Interviewer: A lysine stands on a loop among hydrophobic and acidic residues in our target, a cupin domain-containing protein from Balneolaceae. The binder is a nanobody, numbered sequentially along its chain.

The target sequence is: MAKKEGQFFTKEKTKVETLERGIHHWFSRPDITESDDLIVVKVDLEPGGGHPFHIHPTMDEVIYIISGQAEQWLEKDVKNLGPGEAVYIPKKMVHATFNSGKEALSFLAILSPAADLEGSMVYVDKEEPWKSLKKSAN

The starting nanobody is: QVKLEESGGGLVQAGGSLRLSCAASGSLSRLLFVGWFRQAPGKEREFVADILIPLNITYYADSVKGRFTIYRDNYKNTVYLQMNSLKPEDTAVYYCNAIELGSSDEYWGQGTQVTVSS

Folding the sequences together gives this model.
């Protein structure tokens, strides 16, 4: 019976991906931890950054705010979330997260079960009604 | 309000094939997901397959991957489940499910029985 090994994610050993307006720090993903149960990523978003309206077709998600302020959408509802606050997003629910403020936003995203990364985030921001609700932070 | 009408269930020998149909009362373009769940006696309802309609992306449960194919016909506003290489454990009532685009409203069909004999 093969056993998975625990892993430390120090700054030097953490897989980091730089995006146009943000940084992803991966702590669990099938190709990193071989976990079928958890995806865990810390997301840093510059002012004006965000994840436009999208779905996780097979995964539930919790977003926990570490620092900054998040403009968080669930379907057509919106709320500003600050440090220590969170949102639960069931699979197939359209949602979006924006940094509409002047300071950096940092949050932890936890998704389960783990899914193919190419299919894990499906954008619908070009479909109505989402196309008209919120433009990405410009 | 969306109504879903299922058909195509029946009795089939193991190794055989069936095609289920789910006709929607309106355009498929007003839906976010259309798909299938199933429930065997004494068991919880389980996911089988669905389509994310705006992008035509399909998803399958591991237990049916490679044997079942979900696809749609926009002209007929119908979603099909082609079930090949059927096994006795595929015996269940199959339900069509749809989620409306722009809301969380969920709709279910009445179910169609699929029975796979050994």
């Amino acid at each position: 019976m093969a056993k998975k090994e625990g892993q430390f994610f120090t700054k030097e050993k953490t897989k980091v991906e730089t995006l146009e307006r943000g940084i992803h720090h991966w702590f669990s993903r099938p190709d990193i931890t071989e976990s079928d149960d958890l995806i865990v990523v810390k997301v840093d978003l510059e002012p004006g950054g965000g994840h436009p309206f999208h779905i996780h077709p097979t995964m539930d998600e919790v977003i926990y705010i570490i620092s900054g302020q998040a403009e968080q959408w669930l379907e057509k509802d919106v709320k500003n979330l600050g440090p220590g606050e969170a949102v639960y997003i069931p699979k197939k629910m359209v949602h979006a997260t924006f940094n509409s403020g002047k300071e950096a936003l940092s949050f932890l995203a936890i998704l389960s079960p783990a899914a193919d990364l190419e299919g894990s985030m499906v954008y619908v921001d070009k479909e109505e009604p989402w196309k008209s609700l919120k433009k990405s932070a410009n | 309000q969306v109504k879903l009408e299922e058909s195509g269930g029946g009795l089939v020998q193991a190794g055989g094939s069936l095609r289920l149909s789910c006709a929607a009362s309106g355009s498929l373009s007003r839906l976010l997901f259309v798909g299938w769940f199933r429930q065997a006696p004494g068991k919880e309802r389980e996911f089988v397959a669905d389509i994310l309609i705006p992008l035509n992306i399909t998803y399958y449960a591991d237990s049916v991957k490679g044997r079942f194919t979900i696809y749609r016909d926009n002209y007929k506003n119908t979603v099909y489940l082609q079930m090949n290489s059927l096994k006795p454990e595929d015996t269940a009532v199959y339900y069509c499910n749809a989620i409306e685009l722009g809301s969380s409203d969920e709709y279910w069909g009445q179910g169609t029985q699929v029975t796979v004999s050994s």

How do they meet?

Designer: That lysine, Lys92, pairs with binder Asp50 and touches binder Phe33 and Ile99. The site is mostly loops, with target Pro129 and Trp130 in a helix. All structures and outcomes here are computed, not measured. Each candidate is compared with the template, the best design so far.

Interviewer: Is G102F, in CDR3, predicted to strengthen or weaken binding?

Designer: To weaken it. Gly102 only grazes target Glu75, Lys76 and Trp130, and with phenylalanine there is no reliable pose. The ring may not fit, or the loop may need glycine's flexibility.

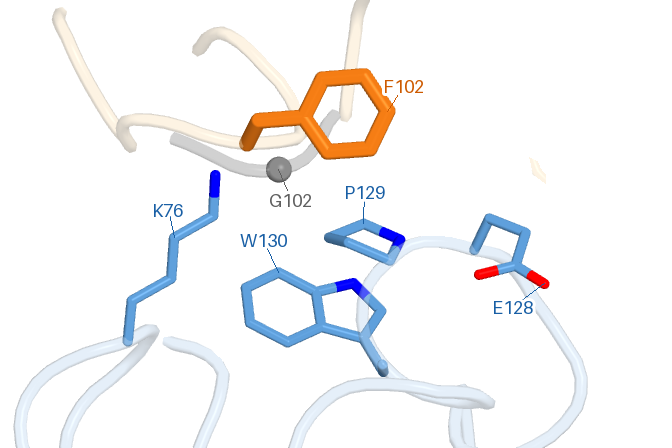
G102F near target Lys76, Glu128, Pro129 and Trp130, with the old side chain gray, the new one orange and target residues blue. Here and below, any dashes link polar atoms that lie close in one sampled model; a bond that most other predictions lack is treated as absent in the text.

Interviewer: Does S104H, also in CDR3, favour binding or disfavour it?

Designer: The prediction favours it, so it becomes the template. Serine hydrogen-bonds to target Glu75. Histidine instead rests against Glu75, Lys92 and Met93 and hydrogen-bonds to the Lys92 backbone. Its ring probably helps by covering more surface while staying polar.

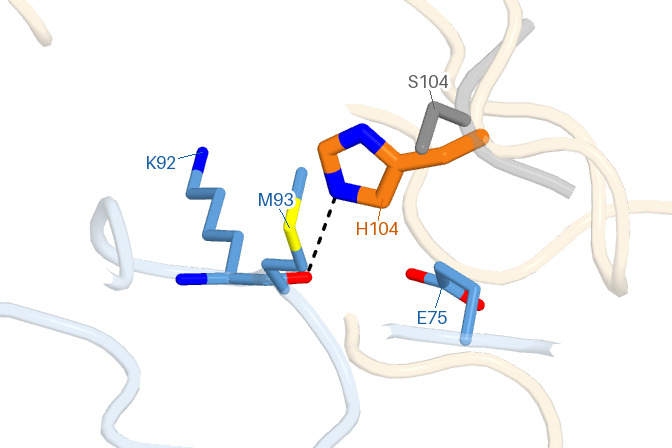
S104H with target Glu75, Lys92 and Met93.

Interviewer: Does I99W, in the same loop, undermine what the template does well?

Designer: Yes, it is predicted to, and Ile99 stays. Both side chains lie against target Lys92, but the neighbours shift. Binder Phe33 gains target Pro57 and His104 gains Pro90 and the Lys91 backbone, while His104 loses its packing on Lys92 and Leu101 loses Pro129. The extra bulk seems to displace useful contacts.

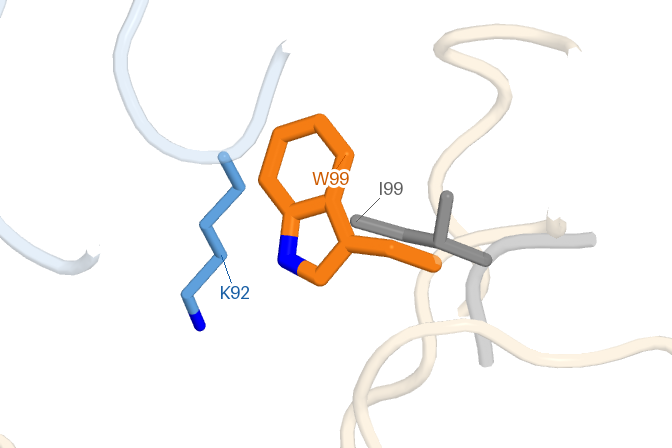
I99W with target Lys92.

Interviewer: Does D50Y, in CDR2, strengthen or weaken predicted binding?

Designer: It weakens it greatly. Aspartate forms a salt bridge with target Lys92, and the tyrosine candidate has no dependable pose. A large neutral ring cannot replace that charge pairing, which likely anchors the interface.

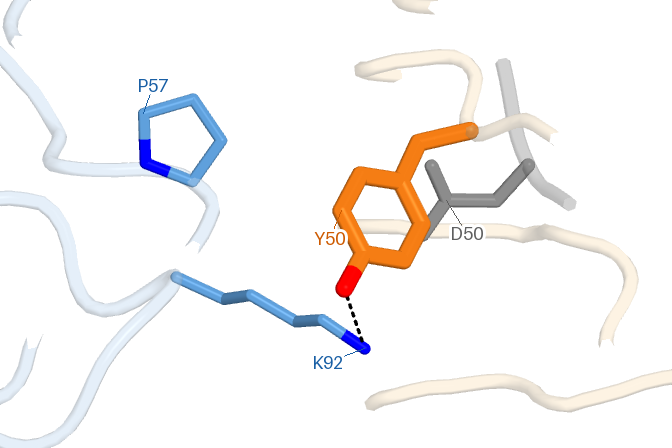
D50Y with target Pro57 and Lys92.

Interviewer: Does the model favour L101R, in CDR3?

Designer: Strongly, and it joins His104 in the template. Leucine lies against target Pro129 and Trp130. Arginine keeps both contacts and adds a hydrogen bond to the Glu128 backbone, so it plausibly serves as both a greasy stem and a polar tip. The binder's Gly102 backbone also gains a hydrogen bond to target Glu75, though His104 stops packing there.

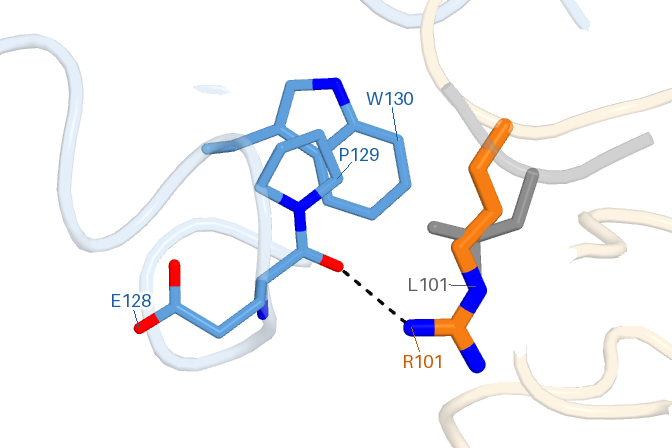
L101R with target Glu128, Pro129 and Trp130.

Interviewer: Does F33D, in CDR1, undermine the template?

Designer: Severely, in the prediction. Phenylalanine covers target Ile55 and Lys92, and with aspartate no convincing pose emerges. An acid near lysine sounds attractive, but it removes hydrophobic surface and adds charge where binder Asp50 already supplies it.

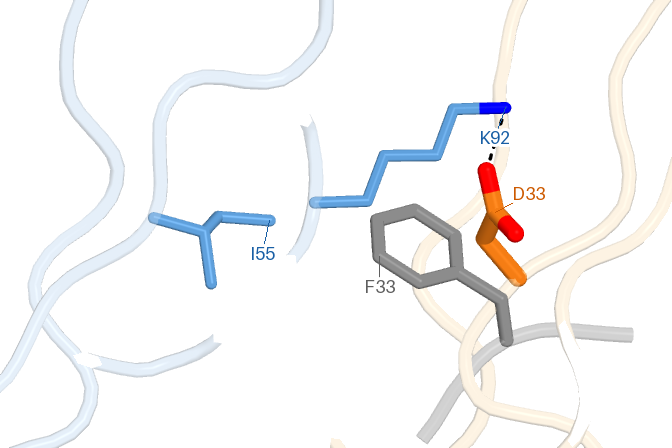
F33D with target Ile55 and Lys92.

Interviewer: Is the reversion H104S expected to strengthen or weaken binding?

Designer: To weaken it, so histidine stays. Serine recovers its hydrogen bond to target Glu75 but gives up histidine's packing against Lys92 and Met93. That suggests the broader contact still matters with Arg101 in the binder.

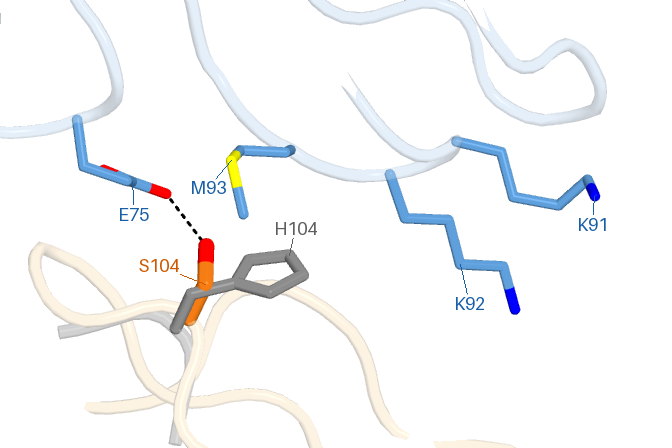
H104S with target Glu75, Lys91, Lys92 and Met93.

Interviewer: Does L32V, in CDR1, favour binding or disfavour it?

Designer: The model disfavours it heavily. In this template, leucine spans target Ile55, Val94 and Trp130, while the valine candidate settles into no trustworthy pose. Valine is also hydrophobic, but perhaps too short to fill that patch.

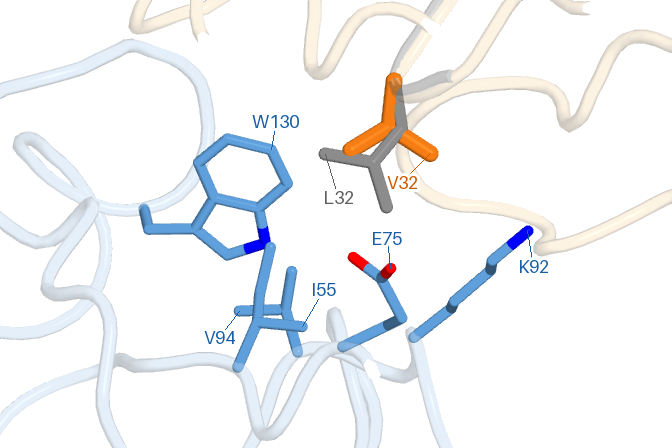
L32V laid onto the template's pose, with target Ile55, Glu75, Lys92, Val94 and Trp130.

Interviewer: Does F33W undermine the template?

Designer: No, it is predicted to build on it, and we carry it forward. Tryptophan keeps phenylalanine's contacts with target Ile55 and Lys92, reaches Pro57 and hydrogen-bonds to the Lys92 backbone. Its larger ring system has an NH donor that phenylalanine lacks, which may explain the gain. Binder Ile99 and His104 stop packing on Lys92, while His104 gains a hydrogen bond to Glu75.

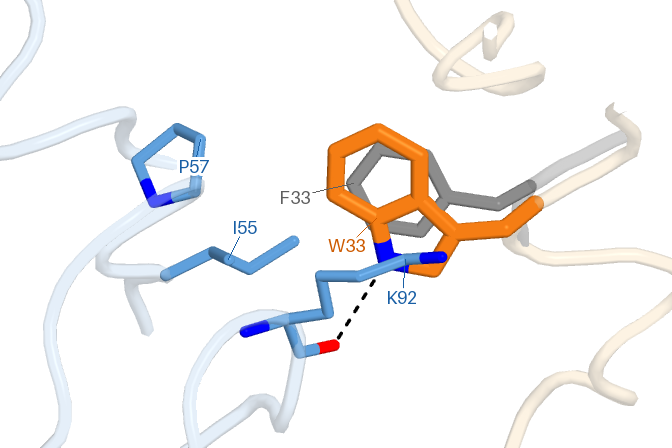
F33W with target Ile55, Pro57 and Lys92.

Interviewer: Is Y59N, in CDR2, predicted to strengthen or weaken binding?

Designer: To weaken it. Tyrosine rests on target Pro57, whereas asparagine makes no lasting contact, and binder Leu52 loses target Val122 too. Aromatic faces pack well against proline, and a small amide is probably a poor substitute.

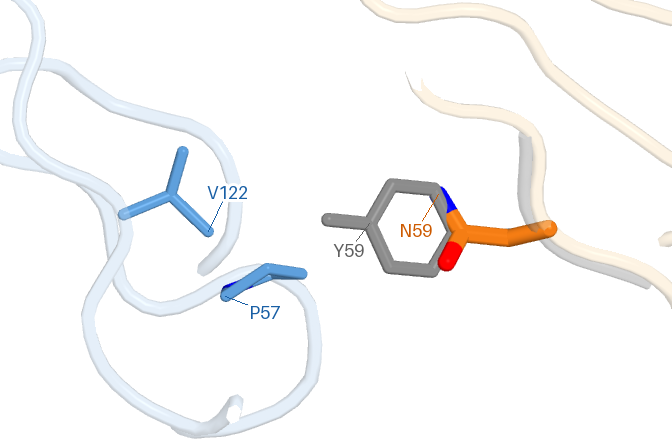
Y59N with target Pro57 and Val122.

Interviewer: Does L32I favour binding or disfavour it?

Designer: Neither, it seems from the prediction, so leucine remains. Isoleucine holds target Ile55 and Trp130 but misses Val94, and binder Leu55 loses target Glu127. Given valine's result on the previous template, size may matter more here than branching.

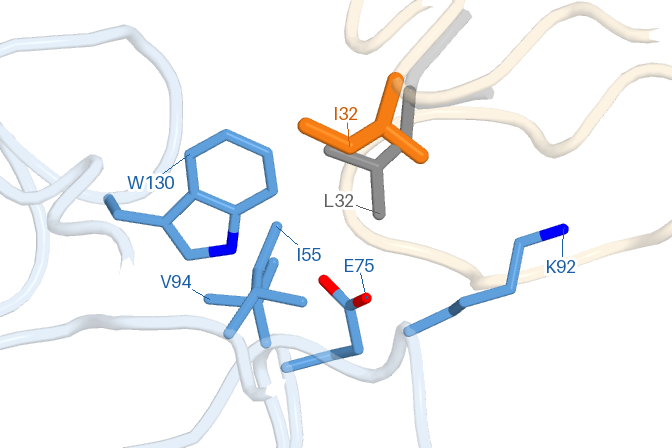
L32I laid out with target Ile55, Glu75, Lys92, Val94 and Trp130.

Interviewer: Does D50Y undermine the template now that it carries Arg101 and Trp33?

Designer: Yes, predicted binding again falls sharply. Tyrosine removes the salt bridge to target Lys92, and no reliable pose remains. The gains elsewhere apparently cannot compensate.

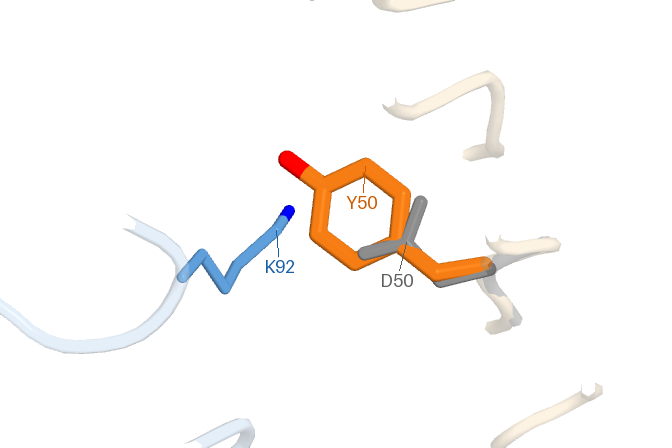
D50Y laid onto the template's pose, with target Lys92.

Interviewer: Does L55W, in CDR2, strengthen or weaken predicted binding?

Designer: It weakens it by a wide margin. The binder's leucine leans on target Glu127, and with tryptophan the model cannot place the nanobody with confidence. Crowding is possible, but the contacts do not establish a cause.

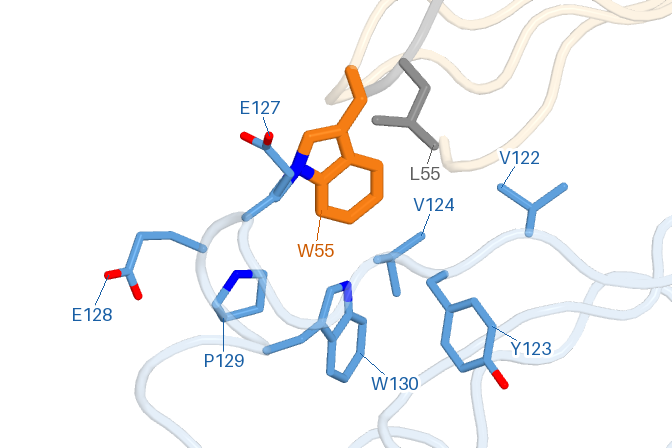
L55W beside the target stretch from Val122 to Trp130.

Interviewer: Does the model favour H104F?

Designer: It disfavours it. Histidine packs against target Glu75 and Met93 and hydrogen-bonds to Glu75. Phenylalanine touches Glu75, Val94 and Trp130 but cannot make that bond. Binder Leu32 also loses target Ile55, Arg101 loses Pro129, and Gly102 loses its bond to Glu75. With serine also falling short, this position seems to want both a ring and polarity.

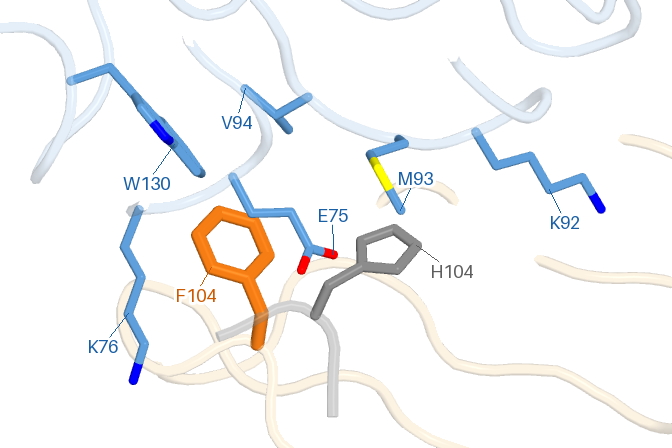
H104F with target Glu75, Lys76, Lys92, Met93, Val94 and Trp130.

Interviewer: Does P54Y, in CDR2, undermine the template?

Designer: Yes, according to the prediction. Proline touches target Glu127. Tyrosine keeps that and adds Val124, and binder Arg101 gains a salt bridge to Glu127. But binder Leu32 loses target Val94 and Trp130, and Trp33 loses Ile55. The new contacts appear not to repay the lost hydrophobic packing.

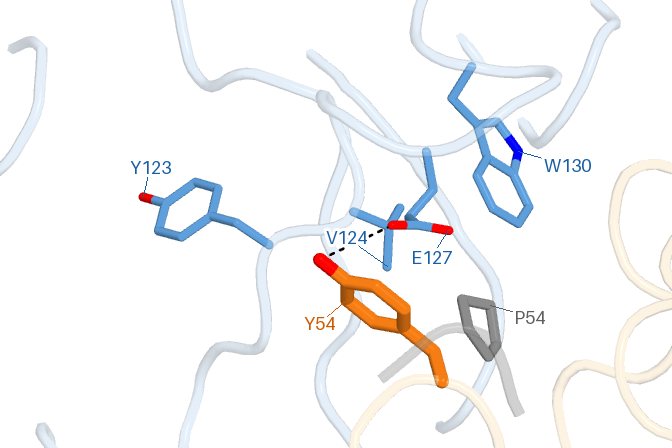
P54Y with target Tyr123, Val124, Glu127 and Trp130.

Interviewer: Which design comes out best overall?

Designer: The one carrying F33W/L101R/S104H. It has a confidently modelled interface and is predicted to bind far better than the start.

Its sequence is: QVKLEESGGGLVQAGGSLRLSCAASGSLSRLLWVGWFRQAPGKEREFVADILIPLNITYYADSVKGRFTIYRDNYKNTVYLQMNSLKPEDTAVYYCNAIERGSHDEYWGQGTQVTVSS

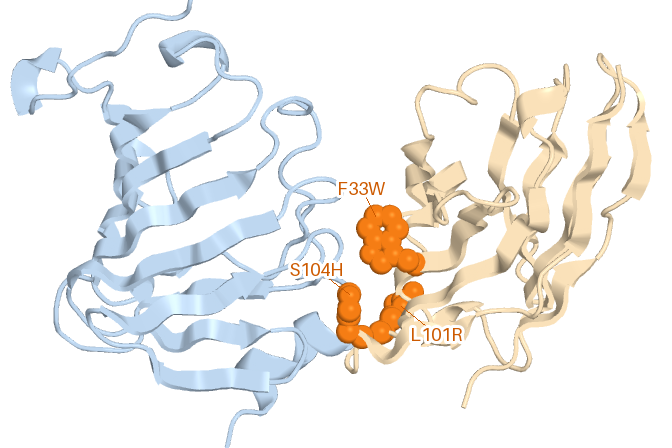
The whole final complex, target pale blue and binder pale orange, with side chains that differ from the start as orange spheres.

Interviewer: So what does this target want from a binder?

Designer: The predictions favour surrounding target Lys92 with an acid at binder position 50 and a large aromatic at 33, preferably tryptophan, which also bonds to its backbone. They favour leucine or isoleucine at 32 for the patch around target Ile55 and Trp130, and tyrosine at 59 against Pro57. In CDR3 they prefer side chains that both pack and hydrogen-bond: arginine at 101 by target Glu128, Pro129 and Trp130, and histidine at 104 by Glu75 and Met93.

They argue against replacing the acid at 50 with tyrosine, shrinking 32 or 59, putting an acid at 33, or using serine or phenylalanine at 104. They also discourage bulky aromatics in place of binder Pro54, Leu55, Ile99 and Gly102, and count against new contacts that come at the expense of the central hydrophobic packing.